Q: What surface does this nanobody cover on its target, the protein translation factor SUI1 homolog?

A: It covers parts of several helices and their neighbouring loops, where hydrophobic side chains lie among lysines and aspartates. Every structure and binding effect described here is predicted by computation, not measured.

Q: The target sequence is: MPEVCPICGLPKELCICKTIAKEEAKIRVYLEKRTYGKMVTIVDGIEEKANPKDLAKKLKTKLACGGTYKNGRIELRGDHKRKLKKLLIDAGFPEEKIEVE

The starting nanobody is: DVQLVESGGGLVQAGGSLRLSCAASGFIFDFFYMYWGRQAPGKGREWVSGIDDNSDTTYYADSVKGRFTISRDNAKNTLYLQMNNLKPEDTALYYCARVLSYYTGVPYWGQGTQVTVSS

Here is the predicted structure of the unmutated complex.
Amino acid sequence: MPEVCPICGLPKELCICKTIAKEEAKIRVYLEKRTYGKMVTIVDGIEEKANPKDLAKKLKTKLACGGTYKNGRIELRGDHKRKLKKLLIDAGFPEEKIEVE
Amino acid sequence: DVQLVESGGGLVQAGGSLRLSCAASGFIFDFFYMYWGRQAPGKGREWVSGIDDNSDTTYYADSVKGRFTISRDNAKNTLYLQMNNLKPEDTALYYCARVLSYYTGVPYWGQGTQVTVSS
């Protein structure tokens, strides 16, 4: 009999309760200016166990841009700040936890 | 708006087959793991089967292994459950759920479709 997660009630194999610590965790979206005036959109606050490398791959695909996961942050080349909040909501993040700076 | 709409239930004789569908809208389907659960009369909810976001891994409750097959078509935003060799104990309201892929949360459930297996 598969074990079930006490939080969401799903089987352990299907449980994706990647509770980062507590409900307070915030996902921050902001821009950084790089050399030659190029912009990078940063997604910060996603803990390692929430598989941010896979999320970065999916965001790159949906935004048709380059990017990487580096130093605990998702980096997306270009200015995607306005589109990214909706995309993260559609990826399952609660709107109240997403802060676009 | 997020919606999950199950269909394909009905009355079937023991040993028969049904294929359930779950049509999804209002979210990016391929970002979510998907799951079938069921609730028999007078009993609590029971998970049945699950599938990851790209169909690499599938999961089954012991009671349905070898008889049920979960699948998804991400191009059509649809989740499926092929149910073969049905038994009276499979009688239940069957519902699909989306499960957050990248953040902790409560699954979102559909309304369900009734499956009744007569002996």

How are the residues numbered and the mutants compared?

A: Numbering is sequential along each chain, not by an antibody scheme. Each mutant is made from the running best, initially the starting nanobody, and compared with it.

Q: What happens with Leu100 to Ser, in the binder's CDR3?

A: Predicted affinity rises, and this mutant becomes the running best. Leucine rests against target Gly92, whereas serine hydrogen-bonds to the backbone of target Ala91. A short polar side chain probably suits this accessible backbone. Elsewhere, binder Ile28 gains contact with target Leu87 and binder Phe31 with target Leu59, while some contacts with target Leu14 and Ile16 are lost.

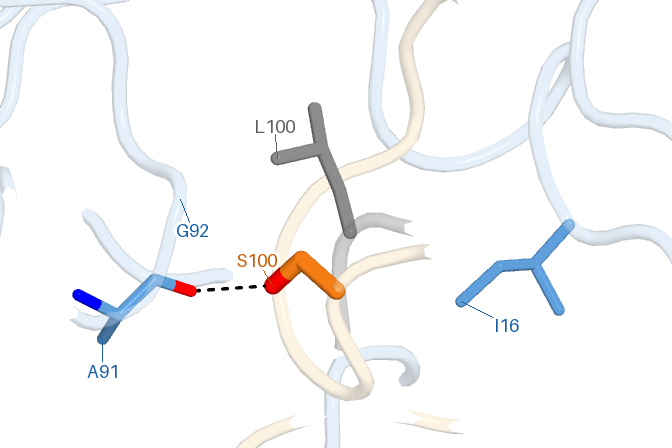
Binder Leu100 to Ser beside target Ile16, Ala91 and Gly92, with the old side chain gray, the new one orange and target residues blue. Throughout, dashed lines are the polar contacts of just the one model drawn; only those that persist from model to model count as bonds in the text.

Q: What about Phe32 to Arg, in CDR1?

A: That brings a large predicted loss, so Phe32 stays. Its ring lies against target Asp90, Ala91 and Gly92, and with arginine the binder cannot be placed reliably. A flexible, charged side chain may be a poor substitute for a flat ring here, even with an aspartate nearby.

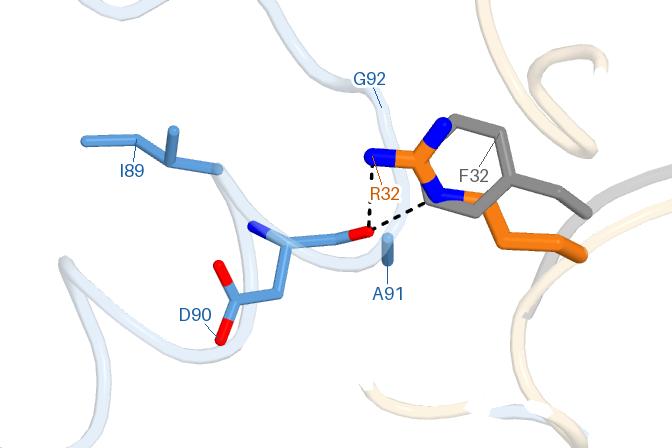
Binder Phe32 to Arg, with target Ile89, Asp90, Ala91 and Gly92.

Q: How does Thr104 to Tyr, in CDR3, fare?

A: The swap is predicted to be harmless but no real help, and it is not kept. Threonine touches target Cys17 and Ile20, while tyrosine touches only Cys17. The larger side chain apparently finds no extra surface to use.

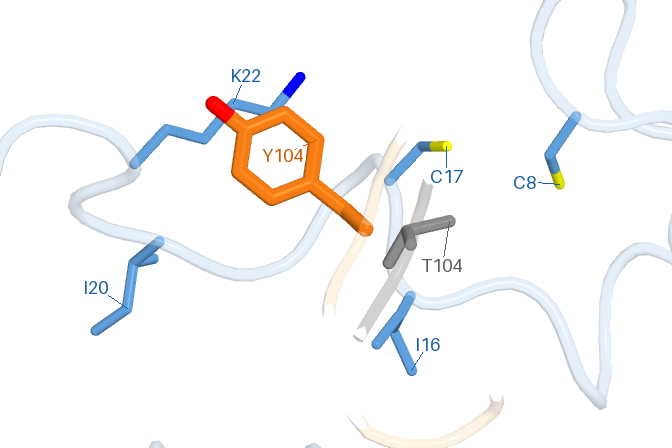
Binder Thr104 to Tyr, near target Cys8, Ile16, Cys17 and Ile20.

Q: And Tyr102 to Ile, in the same loop?

A: The modelled interaction gets much weaker, and the running best keeps Tyr102. This tyrosine hydrogen-bonds to target Asp54 and Lys58 and sits against Asp54, Leu55 and Phe93. The mutant yields no trustworthy bound arrangement. Isoleucine has neither a hydroxyl nor a ring, so it probably cannot serve a site that mixes charged and hydrophobic groups.

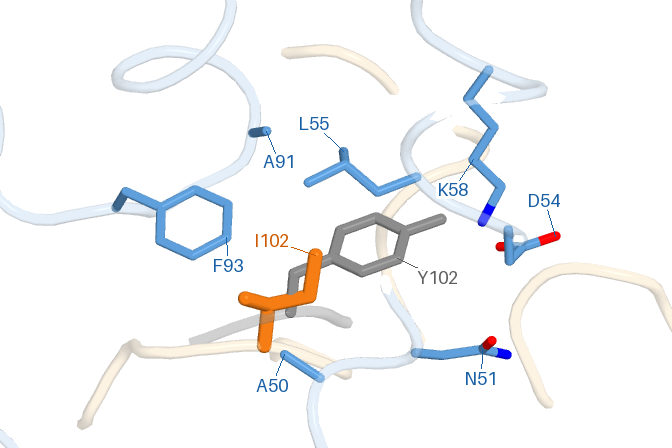
Binder Tyr102 to Ile, among target Asp54, Leu55, Lys58 and Phe93.

Q: What does Phe31 to His do in CDR1?

A: Predicted affinity falls sharply, and the swap is set aside. Phenylalanine nestles among target Leu55, Lys58, Leu59, Lys62 and Ala91, where the leucines, alanine and lysine carbon chains offer nonpolar surroundings. Histidine's polar ring may fit them badly, though the mutant's placement is too uncertain to describe its contacts.

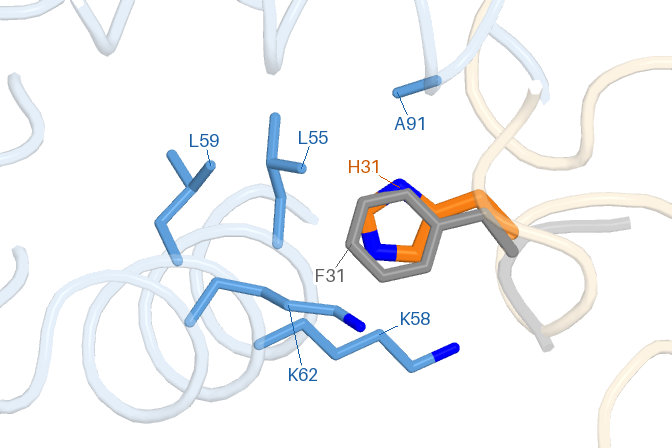
Binder Phe31 to His, with target Leu55, Lys58, Leu59, Lys62 and Ala91.

Q: What comes of Ser100 to Ala, in CDR3?

A: It is predicted to be harmful, so serine remains. Alanine loses the hydrogen bond to the backbone of target Ala91 and only grazes target Ile16. Binder Thr104 also loses contact with target Cys17. Since alanine is essentially serine without its hydroxyl, small size alone seems insufficient here.

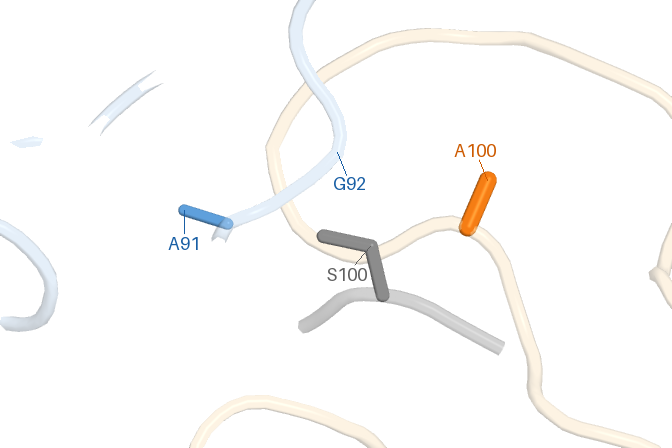
Binder Ser100 to Ala, beside target Ala91 and Gly92.

Q: How about Ile28 to Leu, in CDR1?

A: There is a predicted gain, and Leu28 joins Ser100 in the running best. Both isomers touch target Leu87 and Asp90 and make a backbone-to-backbone hydrogen bond with Asp90, but leucine also reaches target Lys62 and Ala91. Branching farther from the backbone may let it fill this spot better. Binder Tyr33 and Val99 also regain contact with target Ile16, and binder Tyr35 hydrogen-bonds to the backbone of target Leu14.

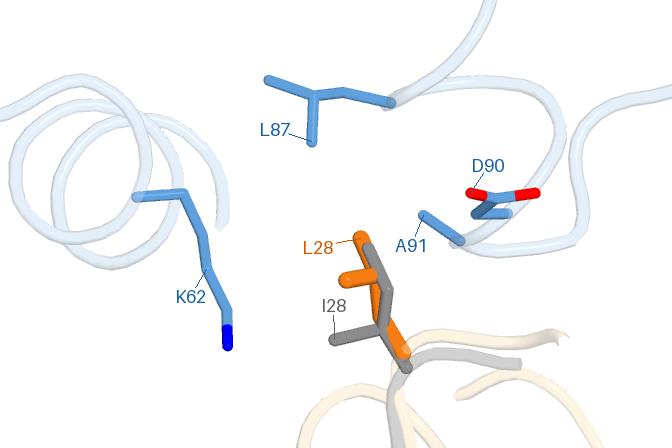
Binder Ile28 to Leu, with target Lys62, Leu87, Asp90 and Ala91.

Q: What follows from Val106 to Pro, in CDR3?

A: Predicted affinity is about the same, and valine stays. Neither residue makes a lasting contact with the target, which is probably why the swap matters so little.

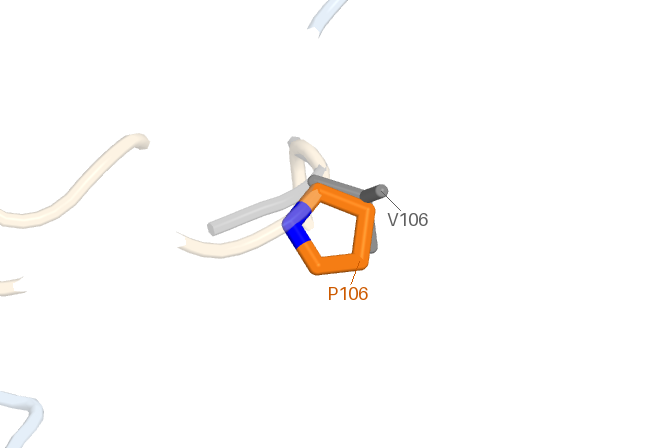
Binder Val106 to Pro, with no target residue close enough to be drawn.

Q: And Asp53 to Thr, in CDR2?

A: The modelled interaction gets weaker, so Asp53 is retained. Aspartate forms a salt bridge with target Lys58, although it lies near the like charge of target Asp54. Threonine makes a hydrogen bond to Lys58 instead. Meanwhile, binder Asp30 loses its backbone hydrogen bond to that lysine, and binder Tyr33 loses contact with target Ile16. The cost may lie in these wider shifts, so it cannot simply be blamed on the missing charge.

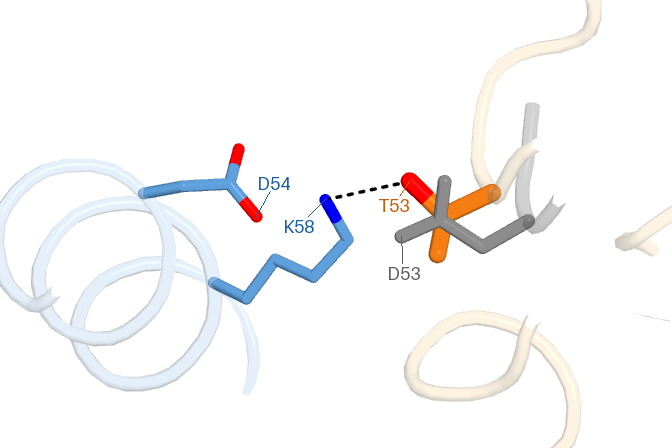
Binder Asp53 to Thr, beside target Asp54 and Lys58.

Q: What happens with Thr104 to Pro, in CDR3?

A: The modelled interaction gets stronger, and Pro104 is carried forward with Leu28 and Ser100. In the design being edited, threonine touches target Cys17 and hydrogen-bonds to the backbone of target Lys18. Proline gives up that bond and lies against target Ile16, Cys17 and Ile20, while binder Val99 loses its contact with Ile16. The compact ring probably fits this hydrophobic patch in a way that tyrosine does not, and it may also stiffen the loop.

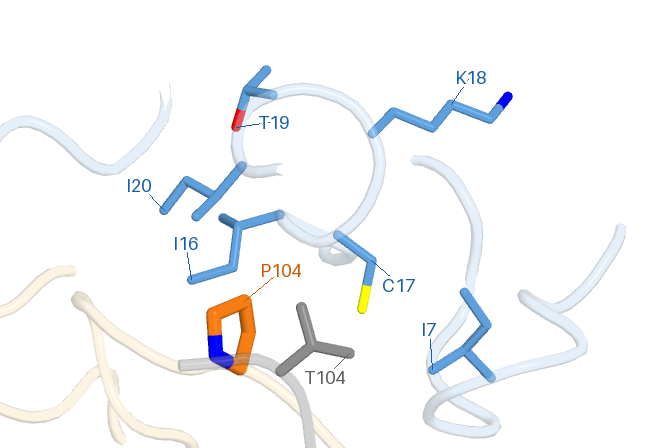
Binder Thr104 to Pro, near target Ile16, Cys17, Lys18 and Ile20.

Q: How does Ser100 to Tyr fare in that loop?

A: The predicted loss is large, and serine stays. Tyrosine lacks the hydrogen bond to the backbone of target Ala91 and merely brushes target Leu10. Binder Tyr102 also loses both its hydrogen bond and its packing with target Lys58, and binder Pro104 comes away from target Ile16. The bulky ring seems to disturb the seating of CDR3.

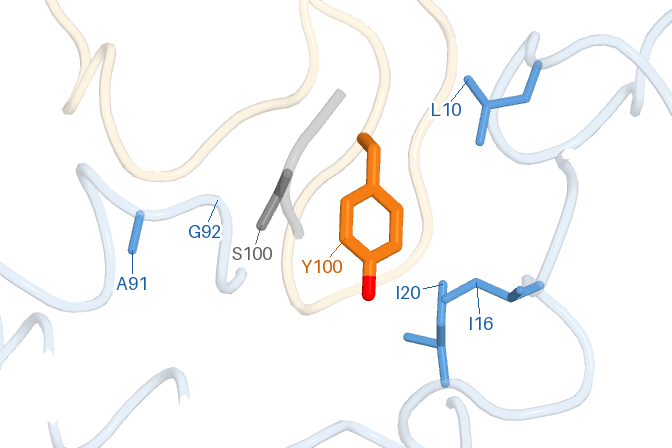
Binder Ser100 to Tyr, with target Leu10, Ile16, Ala91 and Gly92.

Q: What about Phe31 to Ser, in CDR1?

A: Predicted affinity falls, leaving the running best unchanged. Serine still touches target Ala91 but loses the ring's contacts with target Leu55, Lys58, Leu59 and Lys62. Together with the histidine mutant, this suggests that the site favors a large nonpolar side chain. The contacts do not explain why serine's penalty is the milder one.

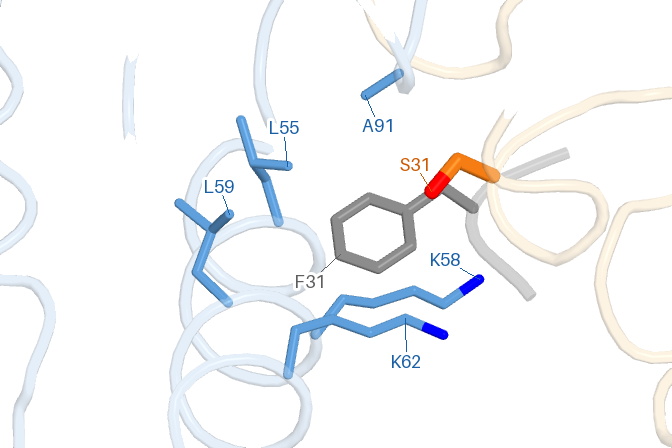
Binder Phe31 to Ser, among target Leu55, Lys58, Leu59, Lys62 and Ala91.

Q: What does Tyr103 to Val do in CDR3?

A: This swap is predicted to be harmful and is dropped. Tyrosine lies against target Phe93 and Pro94, whereas valine touches Gly92 and Phe93. Neighbouring binder Tyr102 also stops packing against target Lys58. Aromatic rings often stack well on proline, and valine is probably too short to replace that contact.

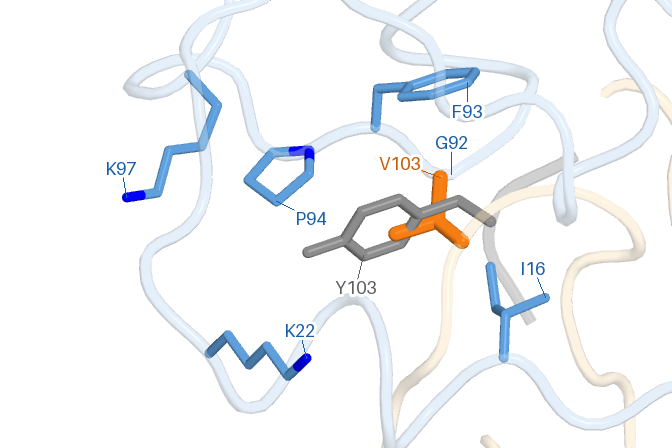
Binder Tyr103 to Val, near target Gly92, Phe93, Pro94 and Lys97.

Q: And Asp53 to Ser, in CDR2?

A: Predicted affinity holds roughly level, so the running best keeps aspartate. Serine replaces the salt bridge to target Lys58 with a hydrogen bond and removes the like charge near target Asp54, effects that may offset each other. Contacts reshuffle around target Gly9, Leu10 and Pro11, and binder Leu28 loses touch with target Lys62. The charge thus appears dispensable. Threonine bonds to the same lysine yet fares worse, perhaps because of its extra methyl group.

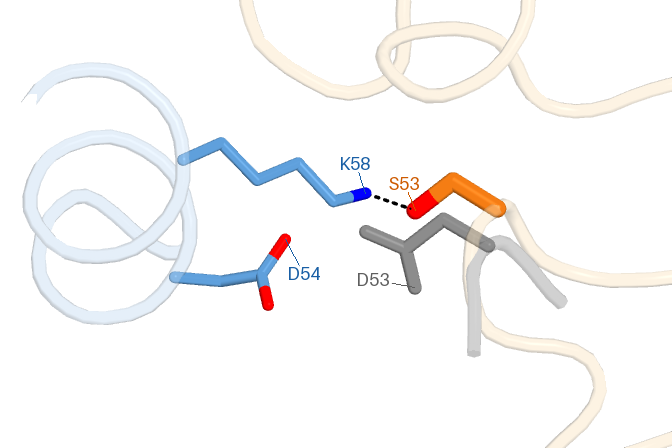
Binder Asp53 to Ser, beside target Asp54 and Lys58.

Q: What comes of Val99 to Ile, in CDR3?

A: The modelled interaction is essentially unchanged, and valine remains. Valine only skims target Leu10, while the longer isoleucine settles against both Leu10 and Ile16. Why the added packing brings no predicted gain is not evident from the contacts.

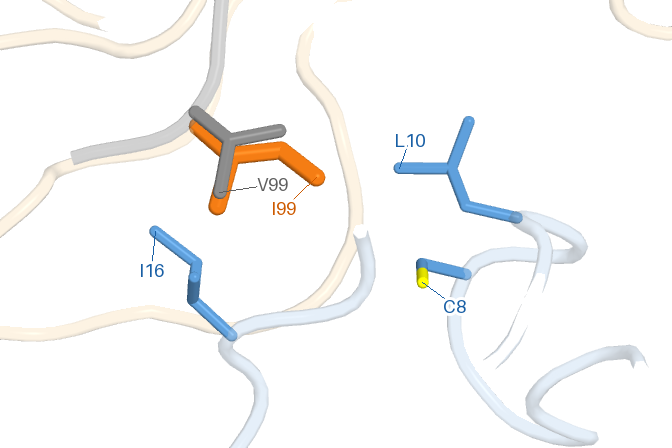
Binder Val99 to Ile, with target Cys8, Leu10 and Ile16.

Q: How about Leu28 to Lys, in CDR1?

A: Predicted affinity falls steeply, so leucine stays. Lysine still touches target Asp90 but loses the backbone hydrogen bond to it, along with the contacts to target Lys62, Leu87 and Ala91. It also brings a positive charge close to target Lys86. Despite some new contacts elsewhere, binder Phe31 parts from target Leu55 and binder Phe32 from target Ala91. Lost packing and charge repulsion probably both contribute.

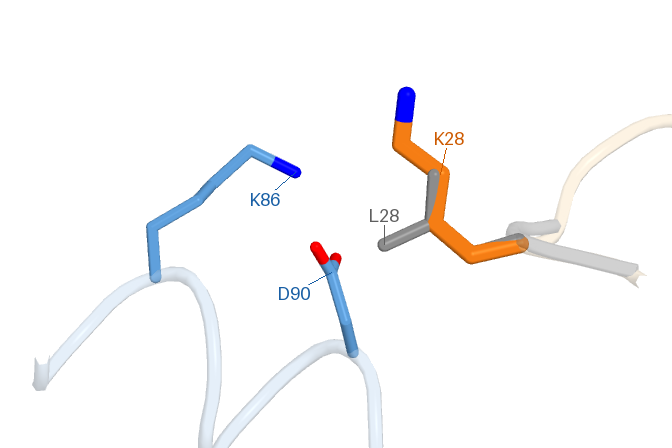
Binder Leu28 to Lys near target Lys86 and Asp90, with the old binder laid onto the new pose.

Q: Which design is best overall?

A: It is the one combining Ile28 to Leu, Leu100 to Ser and Thr104 to Pro. It shows a large predicted gain over the start, and its interface is modelled with confidence. Its sequence is: DVQLVESGGGLVQAGGSLRLSCAASGFLFDFFYMYWGRQAPGKGREWVSGIDDNSDTTYYADSVKGRFTISRDNAKNTLYLQMNNLKPEDTALYYCARVSSYYPGVPYWGQGTQVTVSS

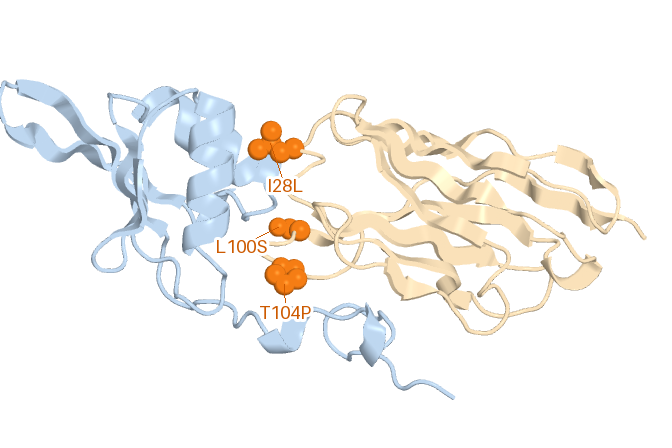
The whole final complex, with the target pale blue, the binder pale orange and the side chains that differ from the start as orange spheres.

Q: What does this target want from a binder?

A: In CDR1, the predictions favor hydrophobic side chains: leucine at 28 against target Leu87 and Ala91, phenylalanine at 31 among target Leu55, Leu59 and the nearby lysines, and phenylalanine at 32 over target Ala91 and Gly92.

In CDR3, they favor a small hydrogen-bonding serine at 100 for the backbone of target Ala91, and tyrosine at 102 to combine packing with hydrogen bonds to target Asp54 and Lys58. Tyrosine at 103 covers target Phe93 and Pro94, and a compact proline at 104 meets target Ile16, Cys17 and Ile20. In CDR2, position 53 accepts aspartate or serine opposite target Lys58. The swaps at binder positions 99 and 106 make little predicted difference.

The predictions argue against positive charge at binder positions 28 and 32, polar residues at 31, threonine at 53, a bulky or hydroxyl-free side chain at 100, and branched aliphatic replacements for the tyrosines at 102 and 103.